# A minibinder at the cysteine loop of arsenate reductase

A cysteine sits in a loop of bacterial arsenate reductase, amid a surface rich in arginine and lysine. This is the target site for a helical minibinder of 92 residues. All structures and effects on binding described here come from prediction, not from experiment.

Target sequence: MSVTIYHNPRCSKSRAALQLLKENGIECEVVEYLKSPPSAERLDAIIRLLGMEPRALMRKNEAPYKTENLADQSLSREQLIAAMIKNPVLIERPIVFTETGATLGRPPENVLQTPGLHD

Starting binder: NEYEEQELTTEQYNAIRARVAELMREMGIFEELAEAEDEDDRLAKIKANLEPIKERIFEEMGISRATLNSFASELVDDMKDAFEAWEKALNQ

Structure prediction before any mutation:
């Protein structure tokens, strides 16, 4: 089962999560989502695996959160996901996922609990 | 070259994070942040204090201003993490 990390090398928690995976002998595909953002379909699936609402995945201190009025509760799930694809800086990181599960690496140790990591 | 963006290694990013926390301690920033009225005020104080921190990192480590500016939001996060750790240590 393949393991993917959505990684930002500038983020300390993302660096720690990747190091933890390496130290535990887990090979993973490293995707720098700021350079290669996912499709809306892919992000939607990841958010469902995380068990989160889309807004909960957003970095609310990034400028696009305010300038695109993303606190507006009338915005649909699709609109929130589209905003994250348009502005990938909004996506909280790191995210580690497999076909069967996902975790948000905050704290970084959470990534070791990702379903399907060892299969 | 102070105007040219650099590609940094993981070791360099980690060293910057560590140095940010040390500078916050040296410059009395933790105490200033503790006096903030709310989270918006604390964030504003963090952003203001980041400027002299960036100057010190440029001077000490040779990491260009353009590079430091390119990931300023991550530096803000590093400062938040350091303050939270300092605050926890006070409550021990």

Two binder helices face the region around the target's Cys11. Helix 1 meets target Pro9, Arg10, Ser12 and Arg15, while helix 4 reaches target Asn8, Arg10, Cys11, Lys13, Arg59 and Arg93. Each candidate is made from the incumbent, the best design so far, and compared with it. Its swaps carry forward only if it takes the incumbent's place.

## 1. T10W/S70E

According to the prediction, T10W/S70E makes the binder worse at holding the target. In the incumbent, Thr10 of helix 1 rests against target Arg15, and Ser70 of helix 4 has a backbone hydrogen bond with target Arg10. The candidate cannot be placed reliably, and either larger side chain could be responsible.

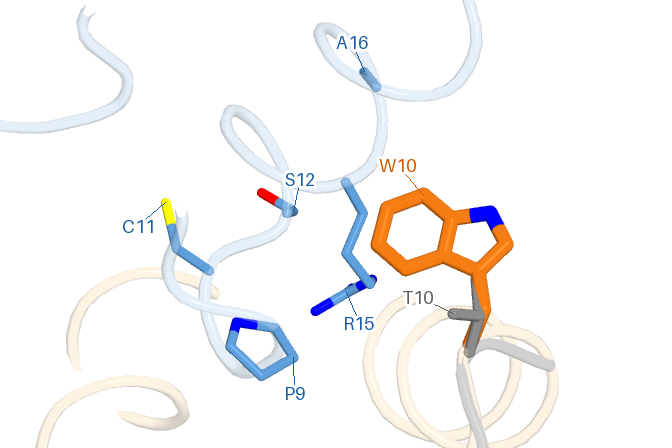
T10W overlaid on the incumbent's pose near target Pro9, Ser12 and Arg15, with the old side chain gray, the new one orange and target residues blue. Each close-up shows one of several predicted models, with close polar atoms joined by dashes; the text counts only contacts that most of the models share.

## 2. F71D

In the F71D variant, predicted recognition of the target is poorer than in the incumbent. Phe71 of helix 4 lies against target Arg10, whereas aspartate leaves the binding geometry uncertain. Nonpolar surface along the arginine seems more useful here than an opposite charge.

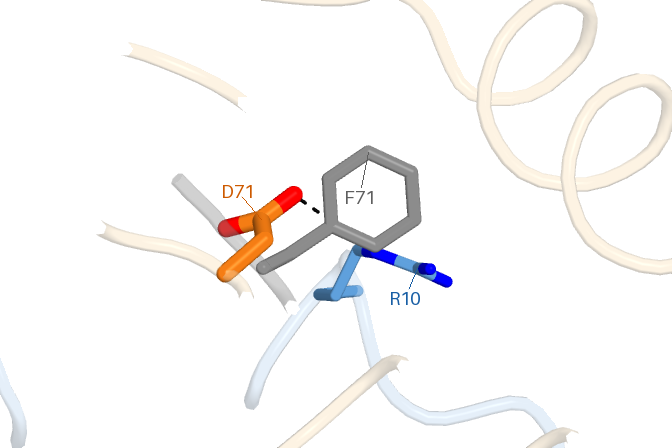
F71D beside target Arg10.

## 3. T10V

With T10V in place, computed binding stays about level, and the swap is not kept. Valine resembles threonine in shape and leans on target Arg15 as threonine does, suggesting that the hydroxyl contributes little.

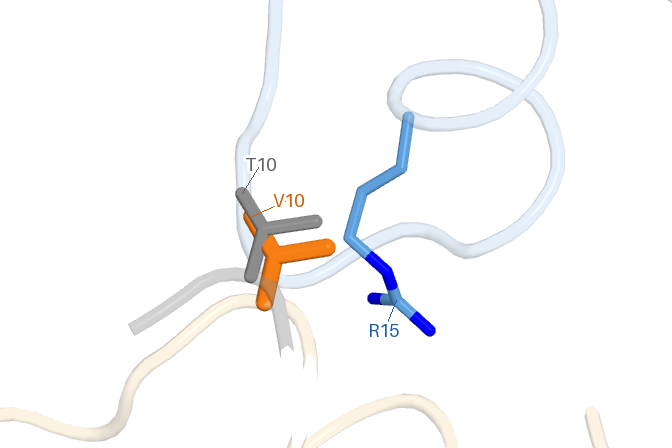
T10V beside target Arg15.

## 4. E74K

E74K is predicted to make the binder far worse at holding the target. Glu74 of helix 4 hydrogen-bonds to target Asn8, fits against Arg10 and Cys11, and forms a salt bridge with Arg93. Lysine yields no dependable complex, plausibly because it brings positive charge between the target's arginines.

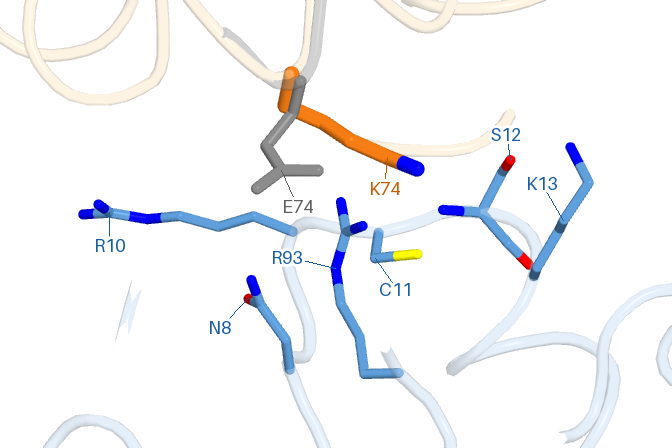
E74K overlaid on the incumbent's pose among target Asn8, Arg10, Cys11 and Arg93.

## 5. S73H

In the S73H variant, modelled recognition roughly equals that of the incumbent, which stays. Serine and histidine at this helix 4 position both only graze target Arg59 and Glu62, so the ring appears to add nothing.

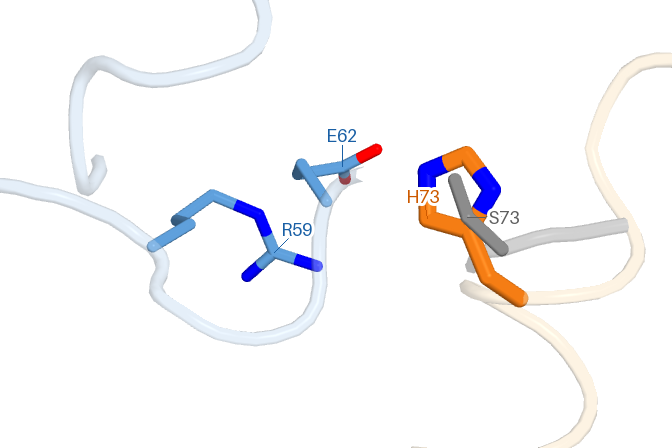
S73H near target Arg59 and Glu62.

## 6. F71S/E74W

With F71S/E74W in place, predicted binding falls. The binder gives up both the ring against target Arg10 and the carboxylate paired with target Arg93, and its position becomes uncertain. The two effects cannot be separated.

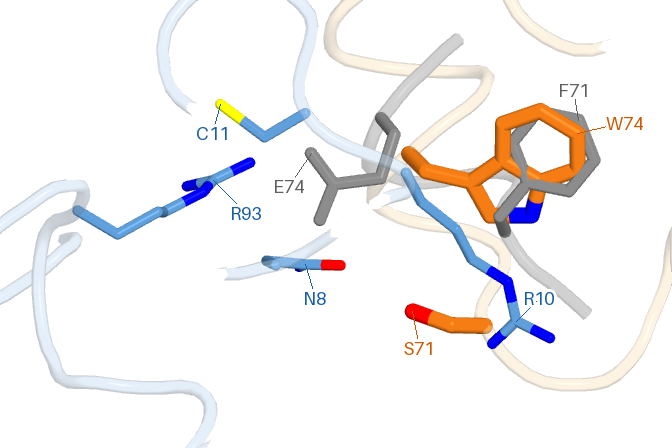
F71S/E74W with target Asn8, Arg10, Cys11 and Arg93.

## 7. F71M

According to the prediction, F71M makes the binder far better at holding the target, and this candidate becomes the incumbent. Methionine lies against target Arg10 just as phenylalanine does, so the contact alone does not explain the gain. A flexible nonpolar chain may follow the arginine more closely than a rigid ring can.

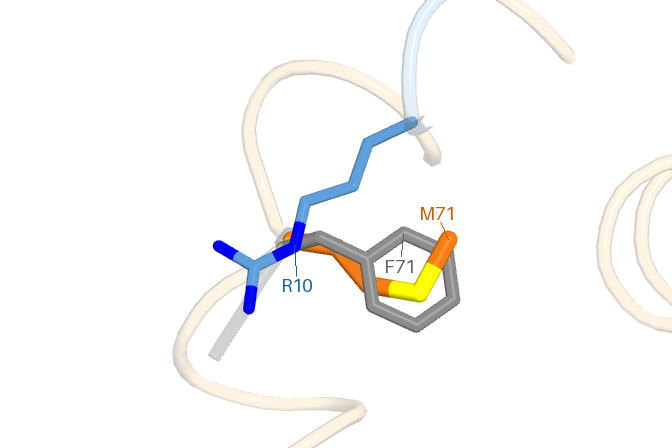
F71M beside target Arg10.

## 8. E7F/Y13D

In the E7F/Y13D variant, computed recognition is much poorer than in the incumbent. Binder Glu7, in a loop, forms a salt bridge with target Lys35, and Tyr13 of helix 1 covers target Pro9, Arg10 and Arg15. With both replaced, no clear arrangement emerges. Losing the broad aromatic contact is a plausible cause, though the lost salt bridge may share the blame.

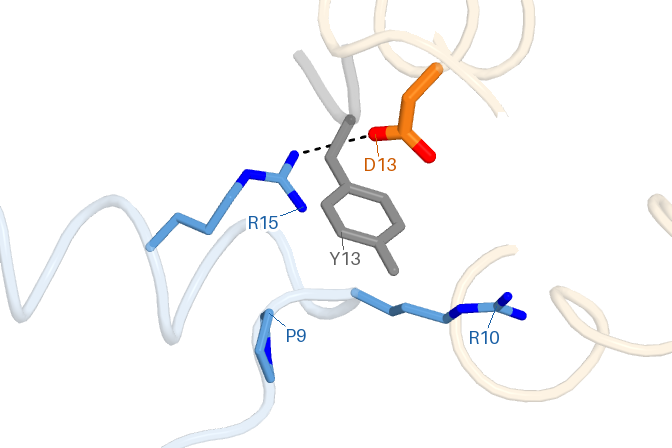
Y13D with target Pro9, Arg10 and Arg15.

## 9. T10E

With T10E in place, expected binding falls sharply. Binder Thr10 only brushes target Arg15 in this incumbent, and glutamate makes fuller contact, though without a salt bridge. Elsewhere, binder Met71 loses its contact with target Arg10, binder Leu43 meets target Asn61, and binder Lys47 nears the like-charged target Lys66. The interface appears to shift at a cost that outweighs the local gain.

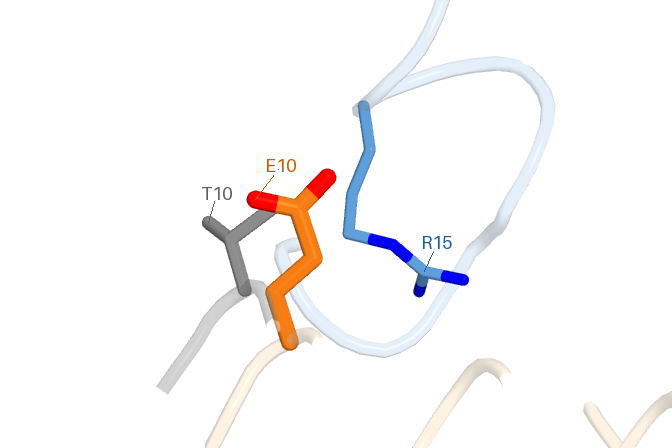
T10E beside target Arg15.

## 10. E74Y/K80T

E74Y/K80T is predicted to leave the binder much worse at holding the target. Tyr74 keeps the hydrogen bond to target Asn8 and the contact with Arg10, but loses the Cys11 contact and the Arg93 salt bridge. Farther along helix 4, Thr80 lacks lysine's faint touch on target Asn61.

Binder Ser73 also loses the hydrogen bond it makes to target Glu62 in the incumbent. A hydrogen bond gained between binder Tyr13 and target Arg10, and new packing of binder Asn14 against target Arg15, evidently do not compensate.

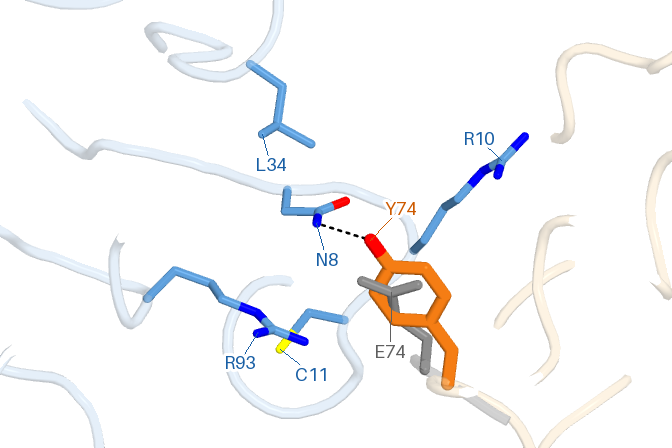
E74Y with target Asn8, Arg10, Cys11 and Arg93.

## 11. E74Y

In the E74Y variant, predicted recognition is far poorer than in the incumbent, this time without a trustworthy binding geometry. Tyrosine is therefore damaging even with binder Lys80 intact, probably because a bulky neutral ring cannot replace the carboxylate facing target Arg93.

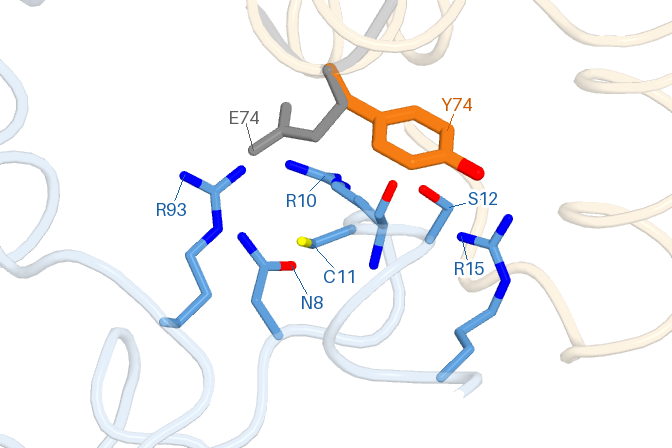
E74Y overlaid on the incumbent's pose among target Asn8, Arg10, Cys11 and Arg93.

## 12. T10E/S73R

With T10E/S73R in place, modelled binding drops steeply. The incumbent's Thr10 skims target Arg15, and its Ser73 hydrogen-bonds to target Arg59 and Glu62; the candidate's contacts cannot be assigned with confidence. Since T10E is already very costly alone, the effect of Arg73 remains unknown.

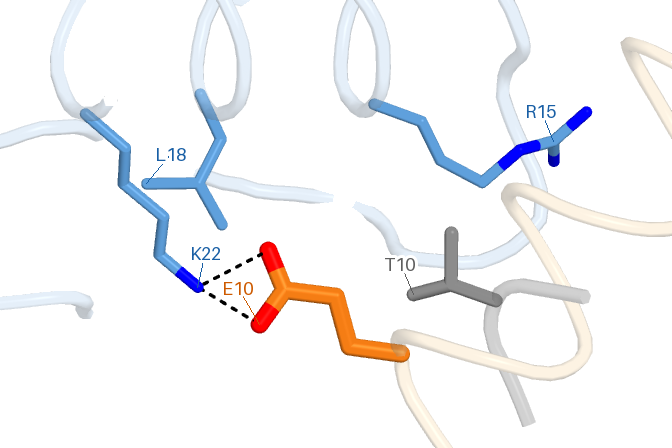
T10E with target Arg15, Leu18 and Lys22.

## 13. E5D/S70A

According to the prediction, E5D/S70A makes the binder better at holding the target, and both swaps join F71M in the incumbent. In a binder loop, Asp5 preserves glutamate's salt bridge to target Arg10 on a shorter side chain. Ala70 gives up serine's hydrogen bond to that arginine and hardly reaches it, while binder Tyr13 gains a hydrogen bond to it. The arginine may sit better among these partners, but neither swap can be credited alone.

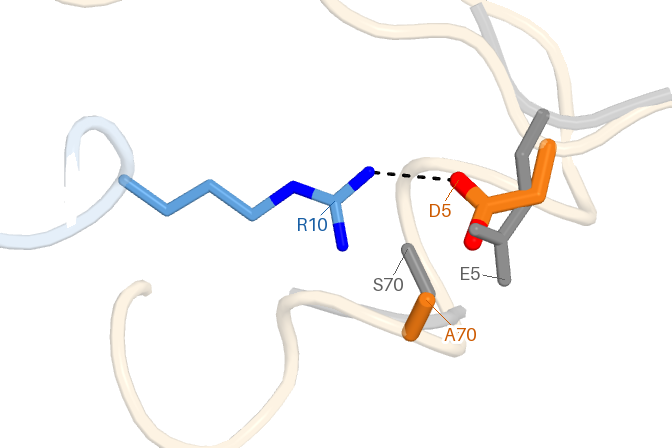
E5D/S70A around target Arg10.

## 14. E74Q/D81Y

In the E74Q/D81Y variant, expected recognition is much poorer than in the incumbent. On helix 4, Glu74 pairs with target Arg93 and Asp81 with target Lys13. Neutralizing both leaves the complex ill defined, which suggests that at least one of these charges matters.

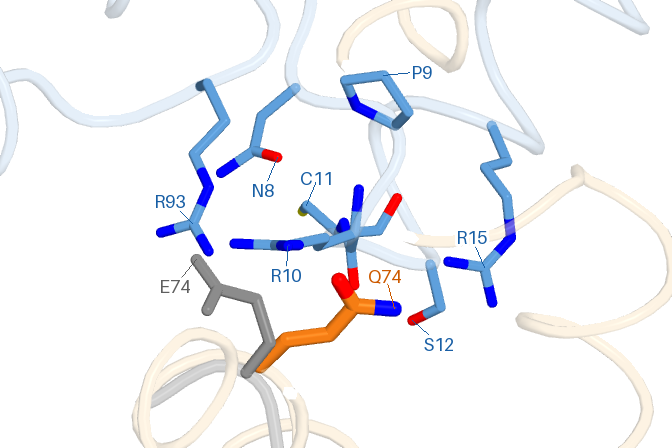
E74Q overlaid on the incumbent's pose among target Asn8, Arg10, Cys11 and Arg93.

## 15. N14Q/E74Y

With N14Q/E74Y in place, computed binding falls heavily, and no convincing placement is found. The swaps alter Asn14 of helix 1, which hydrogen-bonds to target Arg15, and remove the acid beside target Cys11 and Arg93. E74Y could account for the loss by itself.

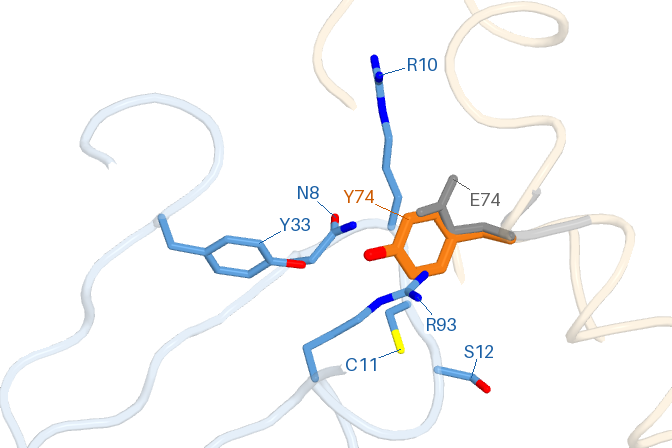
E74Y overlaid on the incumbent's pose near target Asn8, Cys11, Tyr33 and Arg93.

## 16. N14K

N14K is predicted to make the binder far worse at holding the target. Lysine cannot accept a hydrogen bond from target Arg15 as asparagine can, and the candidate has no well-defined position. Its added length, its positive charge or both may be at fault.

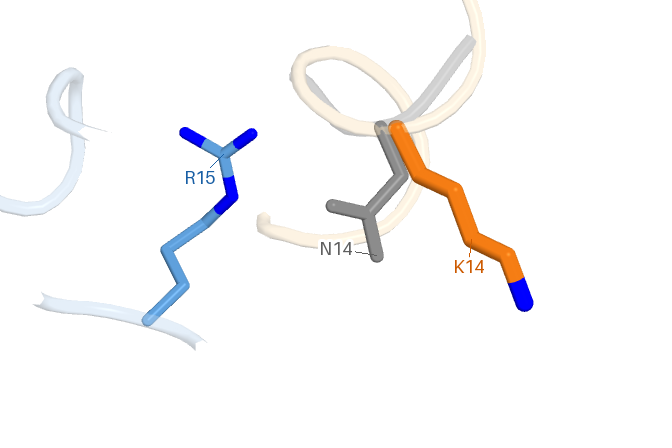
N14K overlaid on the incumbent's pose beside target Arg15.

## 17. N14Q

In the N14Q variant, modelled recognition is far poorer than in the incumbent, and the geometry is again uncertain. Glutamine offers the same amide as asparagine, one methylene farther out. The hydrogen bond to target Arg15 thus seems to depend on reach as well as chemistry.

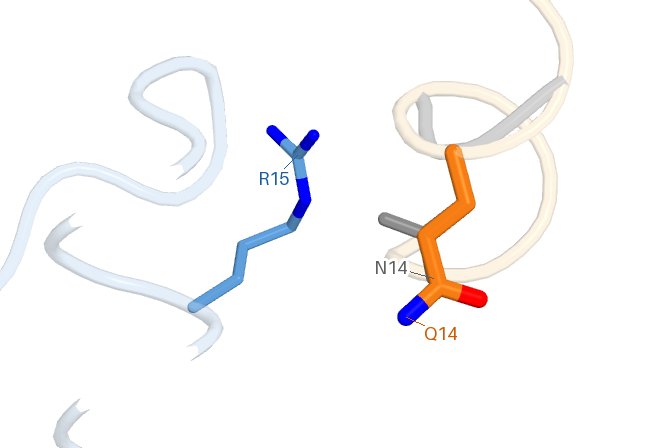
N14Q overlaid on the incumbent's pose beside target Arg15.

## 18. E74T

With E74T in place, predicted binding falls sharply, leaving no reliable complex. Short, neutral threonine presumably cannot link target Asn8, Cys11 and Arg93 as glutamate does. Excess bulk alone is therefore unlikely to explain the losses at this position.

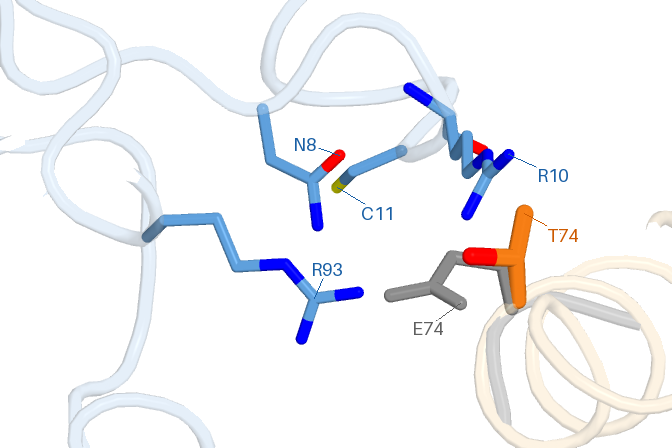
E74T overlaid on the incumbent's pose among target Asn8, Arg10, Cys11 and Arg93.

## 19. R17A

According to the prediction, R17A makes the binder better at holding the target, and the swap is kept. Arg17 of helix 1 rests on target Ser12 and hydrogen-bonds to it, whereas alanine only grazes target Ser12 and Arg15. Binder Tyr13 meanwhile gains a backbone hydrogen bond with Arg15. Removing a large cation from this basic surface may ease repulsion or crowding enough to repay the lost contacts.

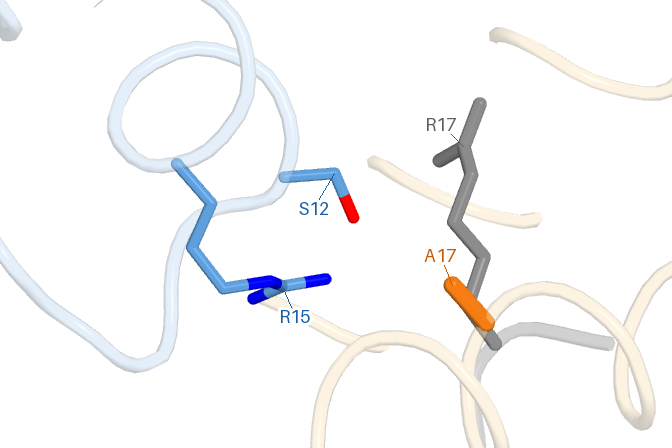
R17A with target Ser12 and Arg15.

## The resulting design

The best design overall is candidate 19, which carries E5D/R17A/S70A/F71M. It is predicted to bind far better than the starting binder, and its interface is modelled with confidence.

Final binder: NEYEDQELTTEQYNAIAARVAELMREMGIFEELAEAEDEDDRLAKIKANLEPIKERIFEEMGISRATLNAMASELVDDMKDAFEAWEKALNQ

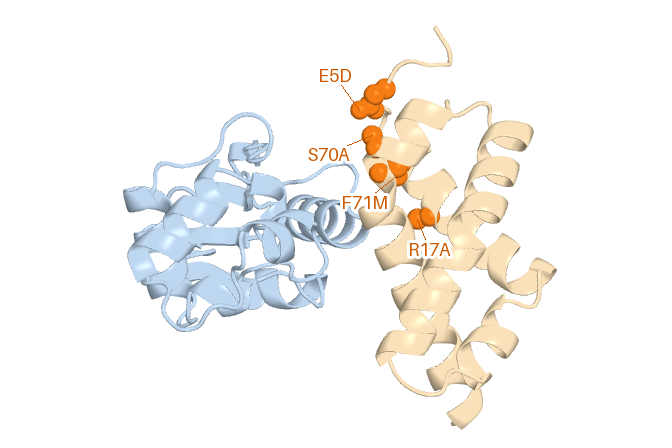
The final complex, with the target pale blue, the binder pale orange and the side chains that differ from the start as orange spheres.

## What this target wants from a binder

The predictions favor an acidic helix 4 built around Glu74, which engages target Asn8, Arg10, Cys11 and Arg93. Every candidate that replaces it fares worse. In the final model, binder Asp77 pairs with target Arg59 and Arg93, binder Asp81 pairs with target Lys13, and binder Asp78 hydrogen-bonds to target Ser12, although none of the three is tested alone.

Around target Arg10, the favored side chains are a flexible, nonpolar Met71 and an aromatic Tyr13, the latter changed only within a double swap. The short acid Asp5 and the small Ala70 help as a pair. Facing target Arg15, helix 1 does best with the short amide of Asn14, alanine at position 17, and a compact neutral residue such as threonine or valine at position 10.

The predictions argue against positive charge at binder positions 14, 17 and 74, and against lengthening Asn14. They also disfavor acids at binder positions 10 and 71, although each faces an arginine. Even on this basic site, negative charge appears to help only where it is well placed to meet its partner.